Scientist: The target is the anti-sigma factor antagonist from Saccharothrix: MAEQPDVERALSLETTETDGVVVVAVVGEVDMATSPPVRAEVSRRLDARPAALVLDLRRVVFFGTTGISMLVEAEHHARRLGVPLGIAANQACVLRPLAATEVDTLLTVRPDPAAAIEAVLPESQ

The starting nanobody, numbered sequentially along its chain, is: EVQLAESGGGLVEPGGSLRLSCAASGRSSGFALFGWGRQAPGKQRELVATILSDDQQLYVDSVKGRFTISRDNAKNTVYLQMNSLKPEDTAVYYCNAFPDSHRSSDDVSWGQGTQVTVSS

Predicted complex (target, then binder):
């Protein structure tokens, strides 16, 4: 068995916007088969140049090399546009790979979306 | 166990260039990411660049535009091209590698380091 034909259904997205801040909540497993819709939604929302974008990963249950790649891509894109990017995560499956690679030192990672928003908005800093 | 061997360090004048290499070998079949960190005397190690298997890259601001990370997947080798070197770039440079884990074996490996000294 090489592939699962419905793997994109193992992941769901919910995007909200409040006061110019876009929060993209990701639920499920992030892997090579499920990441394309996440990457597309994040890219589309960044291109609209919101005040900030937060990726809420608190309900992600699998996060490996594809997840790290996805965050690096998002941060690179955000930096090109001057859009602040925050990451909300509090679980070991996300935090441990980011800490082990030290990629978390190049990102803004906070335990929840409210903390991530606060960390990336210029007026509150 | 993954073994990492850095090379290419040395003594260089300000404004000069060096190219660091890091070859990965051992029992792992591949790597999801490579990175370069550095540690100056009396300071904590800082990550300066990372590169993913799809060649996406991030840099710390202090080296952006001057350093370029690259990888050769056929050789499991990562490179750091360092241009416009400054005295504050003086440090031991370490590479790291994160295996392409299908089983959540997530240990990051770091090399022994190579010295870069930028001085007149």

Colleague: Every structure and binding effect we discuss is a computational prediction, not a measurement.

Scientist: In the model, do the binder swaps D54S and P99S together tighten or loosen the complex?

Colleague: They tighten it greatly, and this variant becomes the baseline for further swaps. In the binder's CDR2, Asp54 grazes target Ser69, while Ser54 has no lasting contact. In CDR3, position 99 only brushes target Thr65 as either proline or serine. Binder Leu52 gains packing against target Glu73, so the benefit may be indirect, but neither swap can be credited alone.

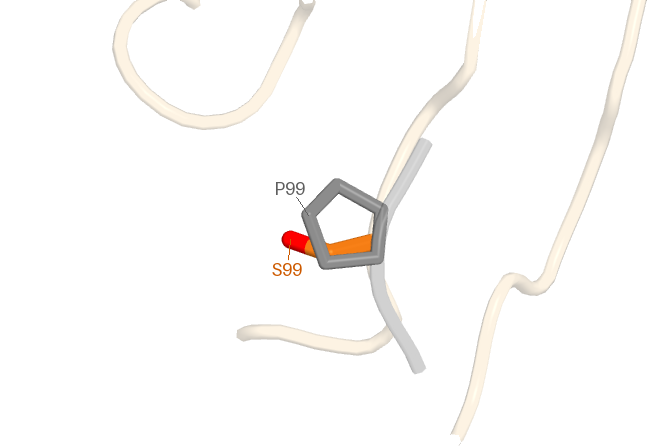
Binder swap P99S, with the old binder laid onto the new pose, the old side chain gray and the new orange; target residues, blue in close-ups, are too distant to draw here. Throughout, dashed lines are the polar contacts of just the one model drawn; a bond that most other predictions lack is treated as absent in the text.

Scientist: Where does V108F stand against the baseline in predicted binding?

Colleague: Far behind. Binder Val108, in CDR3, rests against target Ala100 and Thr101, and with phenylalanine the model finds no reliable placement for the binder. The ring may be too large for that spot.

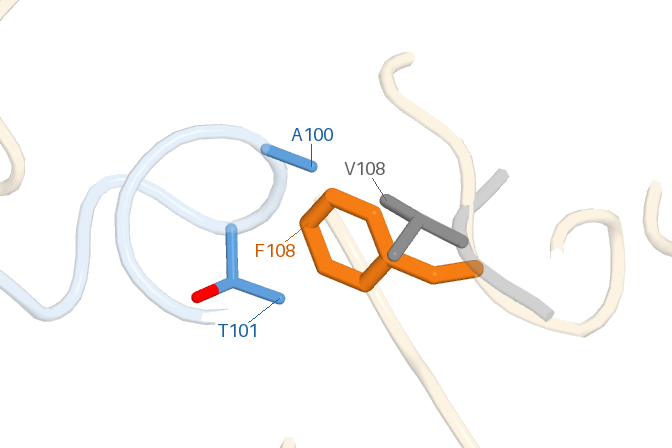
Binder swap V108F with target Ala100 and Thr101.

Scientist: Up, down or flat: predicted binding after Q57P?

Colleague: Essentially flat, so the baseline stays. Binder Gln57, in CDR2, skims target His76, whereas Pro57 makes a backbone hydrogen bond to it. Binder Leu33 also picks up target Val72, yet these added contacts bring no clear gain.

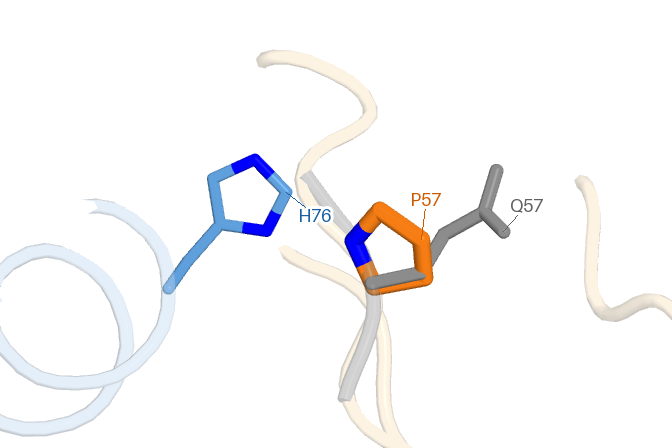
Binder swap Q57P with target His76.

Scientist: Do D100R and V108F together tighten or loosen the modelled complex?

Colleague: They loosen it severely. In the baseline's CDR3, Asp100 lightly touches target Thr65 and Thr66, and Val108 meets target Ala100 and Thr101. The variant has no dependable pose. V108F is very damaging alone, so this says little about the arginine.

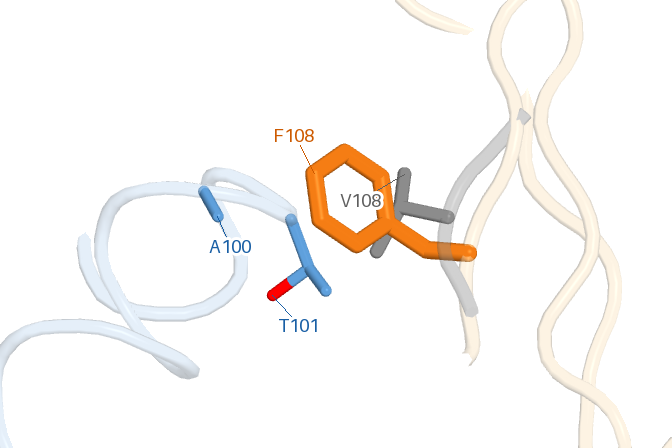
Binder swap V108F with target Ala100 and Thr101.

Scientist: Where does the variant with S101R and R103N stand in predicted binding?

Colleague: About level with the baseline, and it isn't kept. Neither original CDR3 residue holds a steady target contact. Binder Arg101 gains a backbone hydrogen bond to target Thr65, and binder Asn103 just reaches that threonine, without evident benefit.

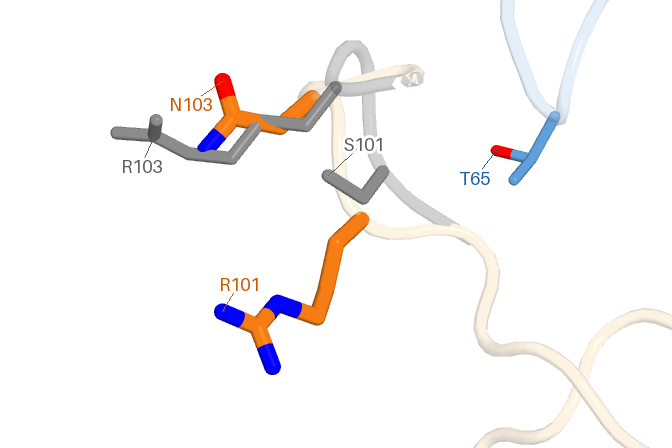
Binder swaps R103N and S101R with target Thr65.

Scientist: Is computed binding up, down or flat after L58Y with D100E?

Colleague: Sharply down. Binder Leu58, in CDR2, lies against target Val72, Glu75, His76 and Arg79, along one face of a helix, while binder Asp100 only grazes target Thr65 and Thr66. The variant cannot be placed with confidence. I suspect the bulkier tyrosine fits that face poorly, but the two swaps aren't separated.

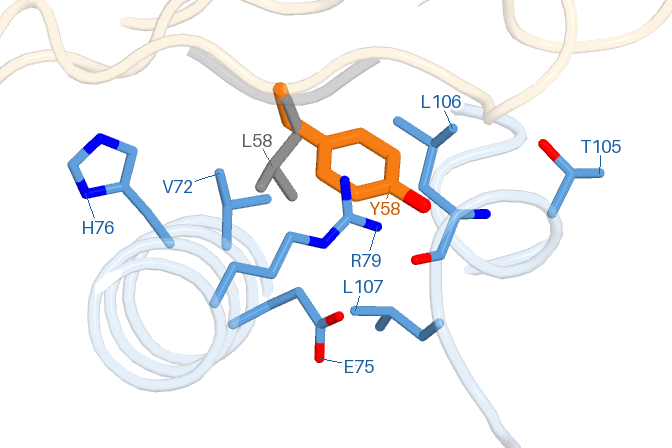
Binder swap L58Y, laid onto the earlier design's pose, with target residues including Val72, Glu75, His76, Arg79 and Leu106.

Scientist: In the model, does V108E tighten or loosen the complex?

Colleague: It loosens it greatly. Binder Val108's packing against target Ala100 and Thr101 gives way to an uncertain pose. Glutamate is longer and charged, and those target residues offer no opposite charge to repay the likely cost of shedding its water.

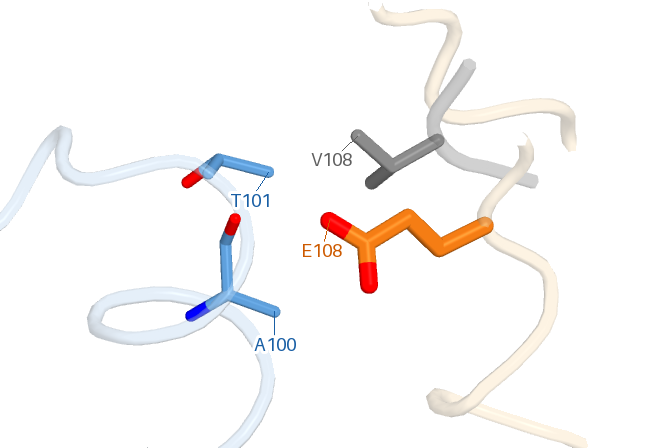
Binder swap V108E with target Ala100 and Thr101.

Scientist: How does F98E compare with the baseline in predicted binding?

Colleague: It falls far behind. Binder Phe98, in CDR3, spans target Gly64, Thr65, Ile68 and Thr101, and with glutamate no convincing complex emerges. The ring probably covers a largely nonpolar patch that a carboxylate suits poorly.

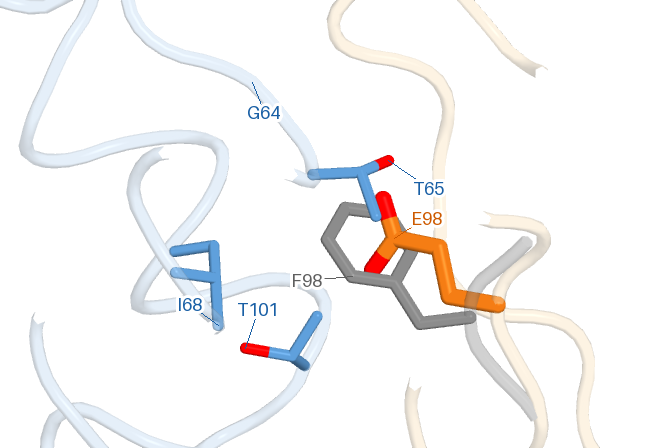
Binder swap F98E, laid onto the earlier design's pose, with target Gly64, Thr65, Ile68 and Thr101.

Scientist: Up, down or flat: expected binding after Q56R and S105L?

Colleague: Roughly flat, and neither is kept. Binder Arg56 still lies against target His76 but lacks glutamine's hydrogen bond to it. In CDR3, binder position 105 trades a hydrogen bond to target Arg96 for packing against target Pro97. Binder Phe98 also loses its packing with target Thr65. Gains and losses may cancel, or each may be small.

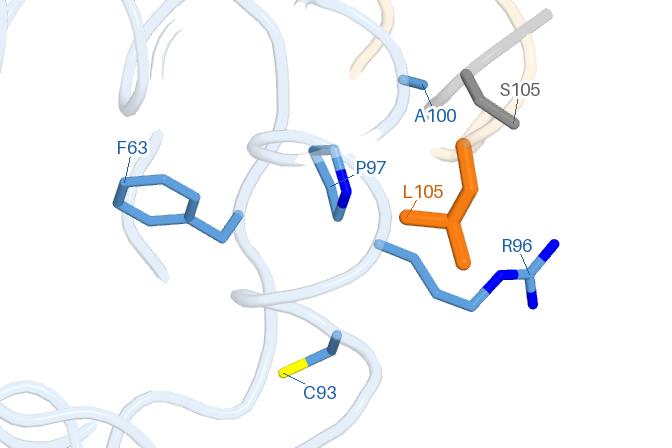
Binder swap S105L with target Phe63, Cys93, Arg96, Pro97 and Ala100.

Scientist: Does N96K tighten or loosen the computed complex?

Colleague: It loosens it a great deal. Binder Asn96, at the base of CDR3, lightly contacts target Thr101. Lys96 forms a salt bridge with target Glu102, but binder Trp110 loses its hydrogen bond to the backbone of target Ala100. Accommodating the long, charged lysine may cost more than the salt bridge returns.

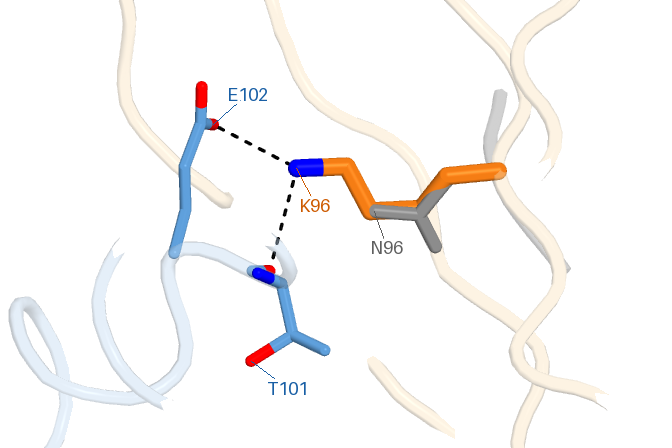
Binder swap N96K with target Thr101 and Glu102.

Scientist: Where does V108N stand in predicted binding?

Colleague: Plainly behind the baseline. Binder Asn108 keeps valine's contact with target Thr101 but loses target Ala100. Asparagine is near valine in size yet polar, and it costs less than phenylalanine or glutamate, which suggests that both compactness and nonpolar character matter.

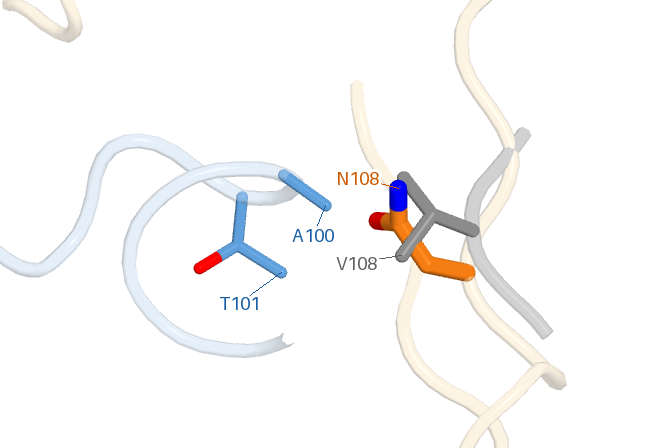
Binder swap V108N with target Ala100 and Thr101.

Scientist: Is predicted binding up, down or flat after D55E?

Colleague: Up, and it joins D54S and P99S in the baseline. This CDR2 swap keeps the negative charge and lengthens the side chain by one carbon. Neither Asp55 nor Glu55 of the binder touches the target steadily, so the contacts don't explain the gain.

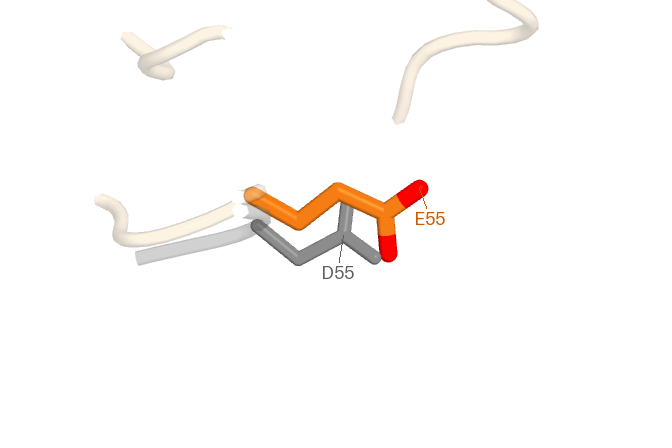
Binder swap D55E, with no target residue near enough to draw.

Scientist: In the model, do Y59P and S99R tighten or loosen the complex?

Colleague: They loosen it drastically. Binder Tyr59, in CDR2, makes a backbone hydrogen bond to target Arg79, and binder Ser99 brushes target Thr65. The variant has no trustworthy pose. Proline restricts the backbone and removes its amide hydrogen, which could disturb that stretch, but the large arginine could also be responsible.

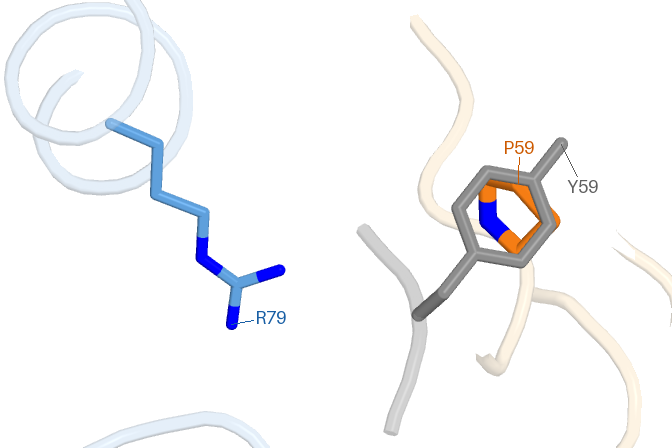
Binder swap Y59P with target Arg79.

Scientist: Where do L58F and S105T leave predicted binding?

Colleague: Far behind the baseline. Binder Leu58 nestles among target Val72, Glu75, His76, Arg79 and Leu106, and binder Ser105 meets target Pro97. After the swaps, the binder's placement is unresolved. Both variants with a ring at binder position 58 fare badly, hinting at crowding, though each carries a second swap.

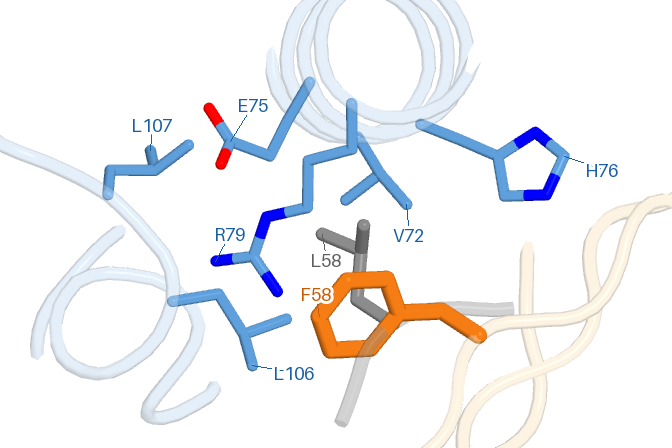
Binder swap L58F with target Val72, Glu75, His76, Arg79, Leu106 and Leu107.

Scientist: Up, down or flat: computed binding after V108F, on the baseline that now includes D55E?

Colleague: Far down. Here binder Phe108 does sit against target Ala100 and Thr101, as valine does, so the contacts alone don't account for the loss. A ring can presumably touch the same residues while fitting them much less well.

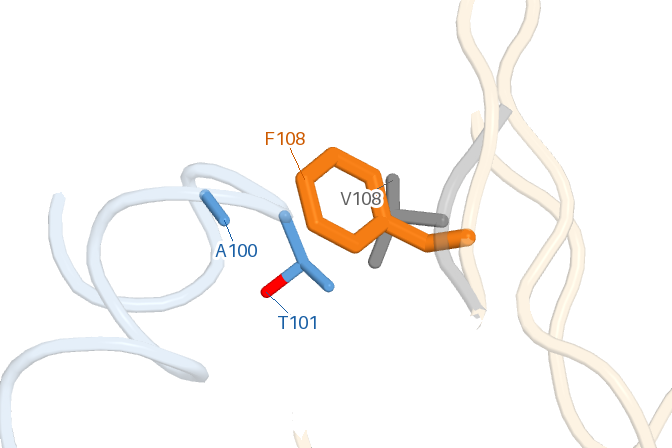
Binder swap V108F with target Ala100 and Thr101.

Scientist: Do Q56V and Q57P together tighten or loosen the modelled complex?

Colleague: They tighten it greatly, and both enter the baseline. Binder Val56 gives up glutamine's hydrogen bond to target His76 but still presses against it, and binder position 57 goes from grazing that histidine to packing against it. Meanwhile, binder Asn96 and Trp110 lose hydrogen bonds to the target backbone at Thr101 and Ala100, respectively. Two compact, fairly rigid side chains may make a better seat for the histidine ring. Q57P alone is neutral on an earlier baseline, so the gain may come from valine or from the combination.

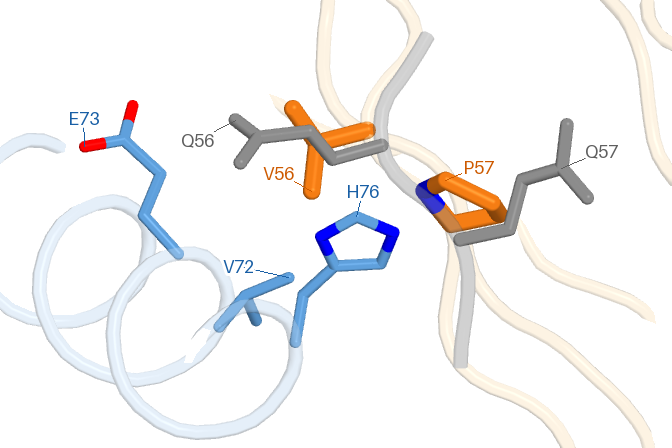
Binder swaps Q56V and Q57P with target Val72, Glu73 and His76.

Scientist: Where does D100T stand in predicted binding?

Colleague: About level with the baseline, so it isn't kept. Binder position 100 only skims target Thr65 as either aspartate or threonine, and its negative charge seems to matter little.

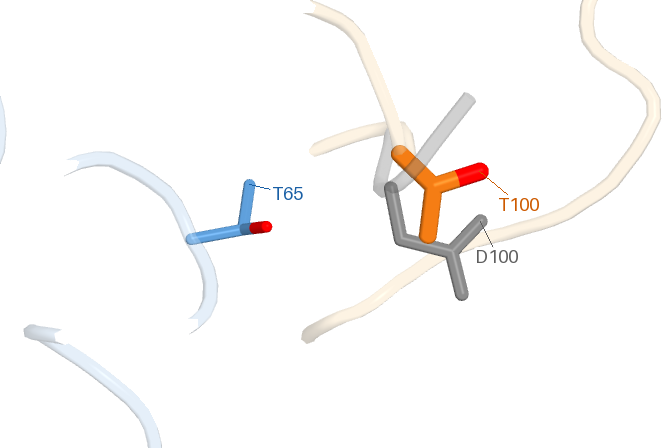
Binder swap D100T with target Thr65.

Scientist: Which design is best overall?

Colleague: The one carrying D54S, D55E, Q56V, Q57P and P99S. It is predicted to bind far better than the start, with a confidently modelled interface. Its sequence is: EVQLAESGGGLVEPGGSLRLSCAASGRSSGFALFGWGRQAPGKQRELVATILSSEVPLYVDSVKGRFTISRDNAKNTVYLQMNSLKPEDTAVYYCNAFSDSHRSSDDVSWGQGTQVTVSS

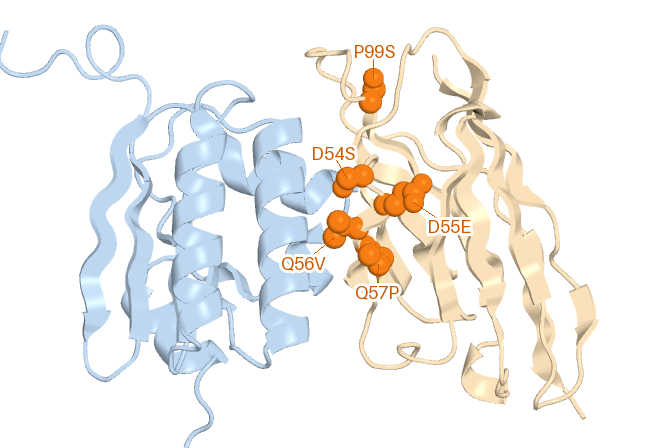
The whole final complex, with the target pale blue, the binder pale orange and the side chains that differ from the start as orange spheres.

Scientist: What does this target want from a binder?

Colleague: The predictions favor closely fitting nonpolar side chains against its helices. In the binder's CDR2, Leu52 covers target Ser69, Val72 and Glu73, while binder Val56 and Pro57 meet target His76. Binder Leu58 reaches from that helix to target Leu106, and binder Tyr59 makes a backbone hydrogen bond to target Arg79.

In CDR3, they favor the binder's aromatic Phe98 over target Thr65, Ile68 and Thr101, and its small, nonpolar Val108 beside target Ala100. Binder Ala32 and Leu33, in CDR1, add contacts with target Thr65 and Ile68. The binder's framework contributes too: Arg45 forms a salt bridge with target Glu102, binder Leu47 and Trp110 lie against that glutamate, and binder Leu47 and Val60 meet target Leu106. No swap tests those CDR1 or framework residues, or binder Leu52.

The predictions argue against bulk, charge or polarity at binder position 108, glutamate at 98 and lysine at 96. Rings at 58 and proline at 59 also look risky, though that evidence comes from paired swaps. An extra hydrogen bond or salt bridge is no assurance of better predicted binding here, and the favored designs preserve the snug packing.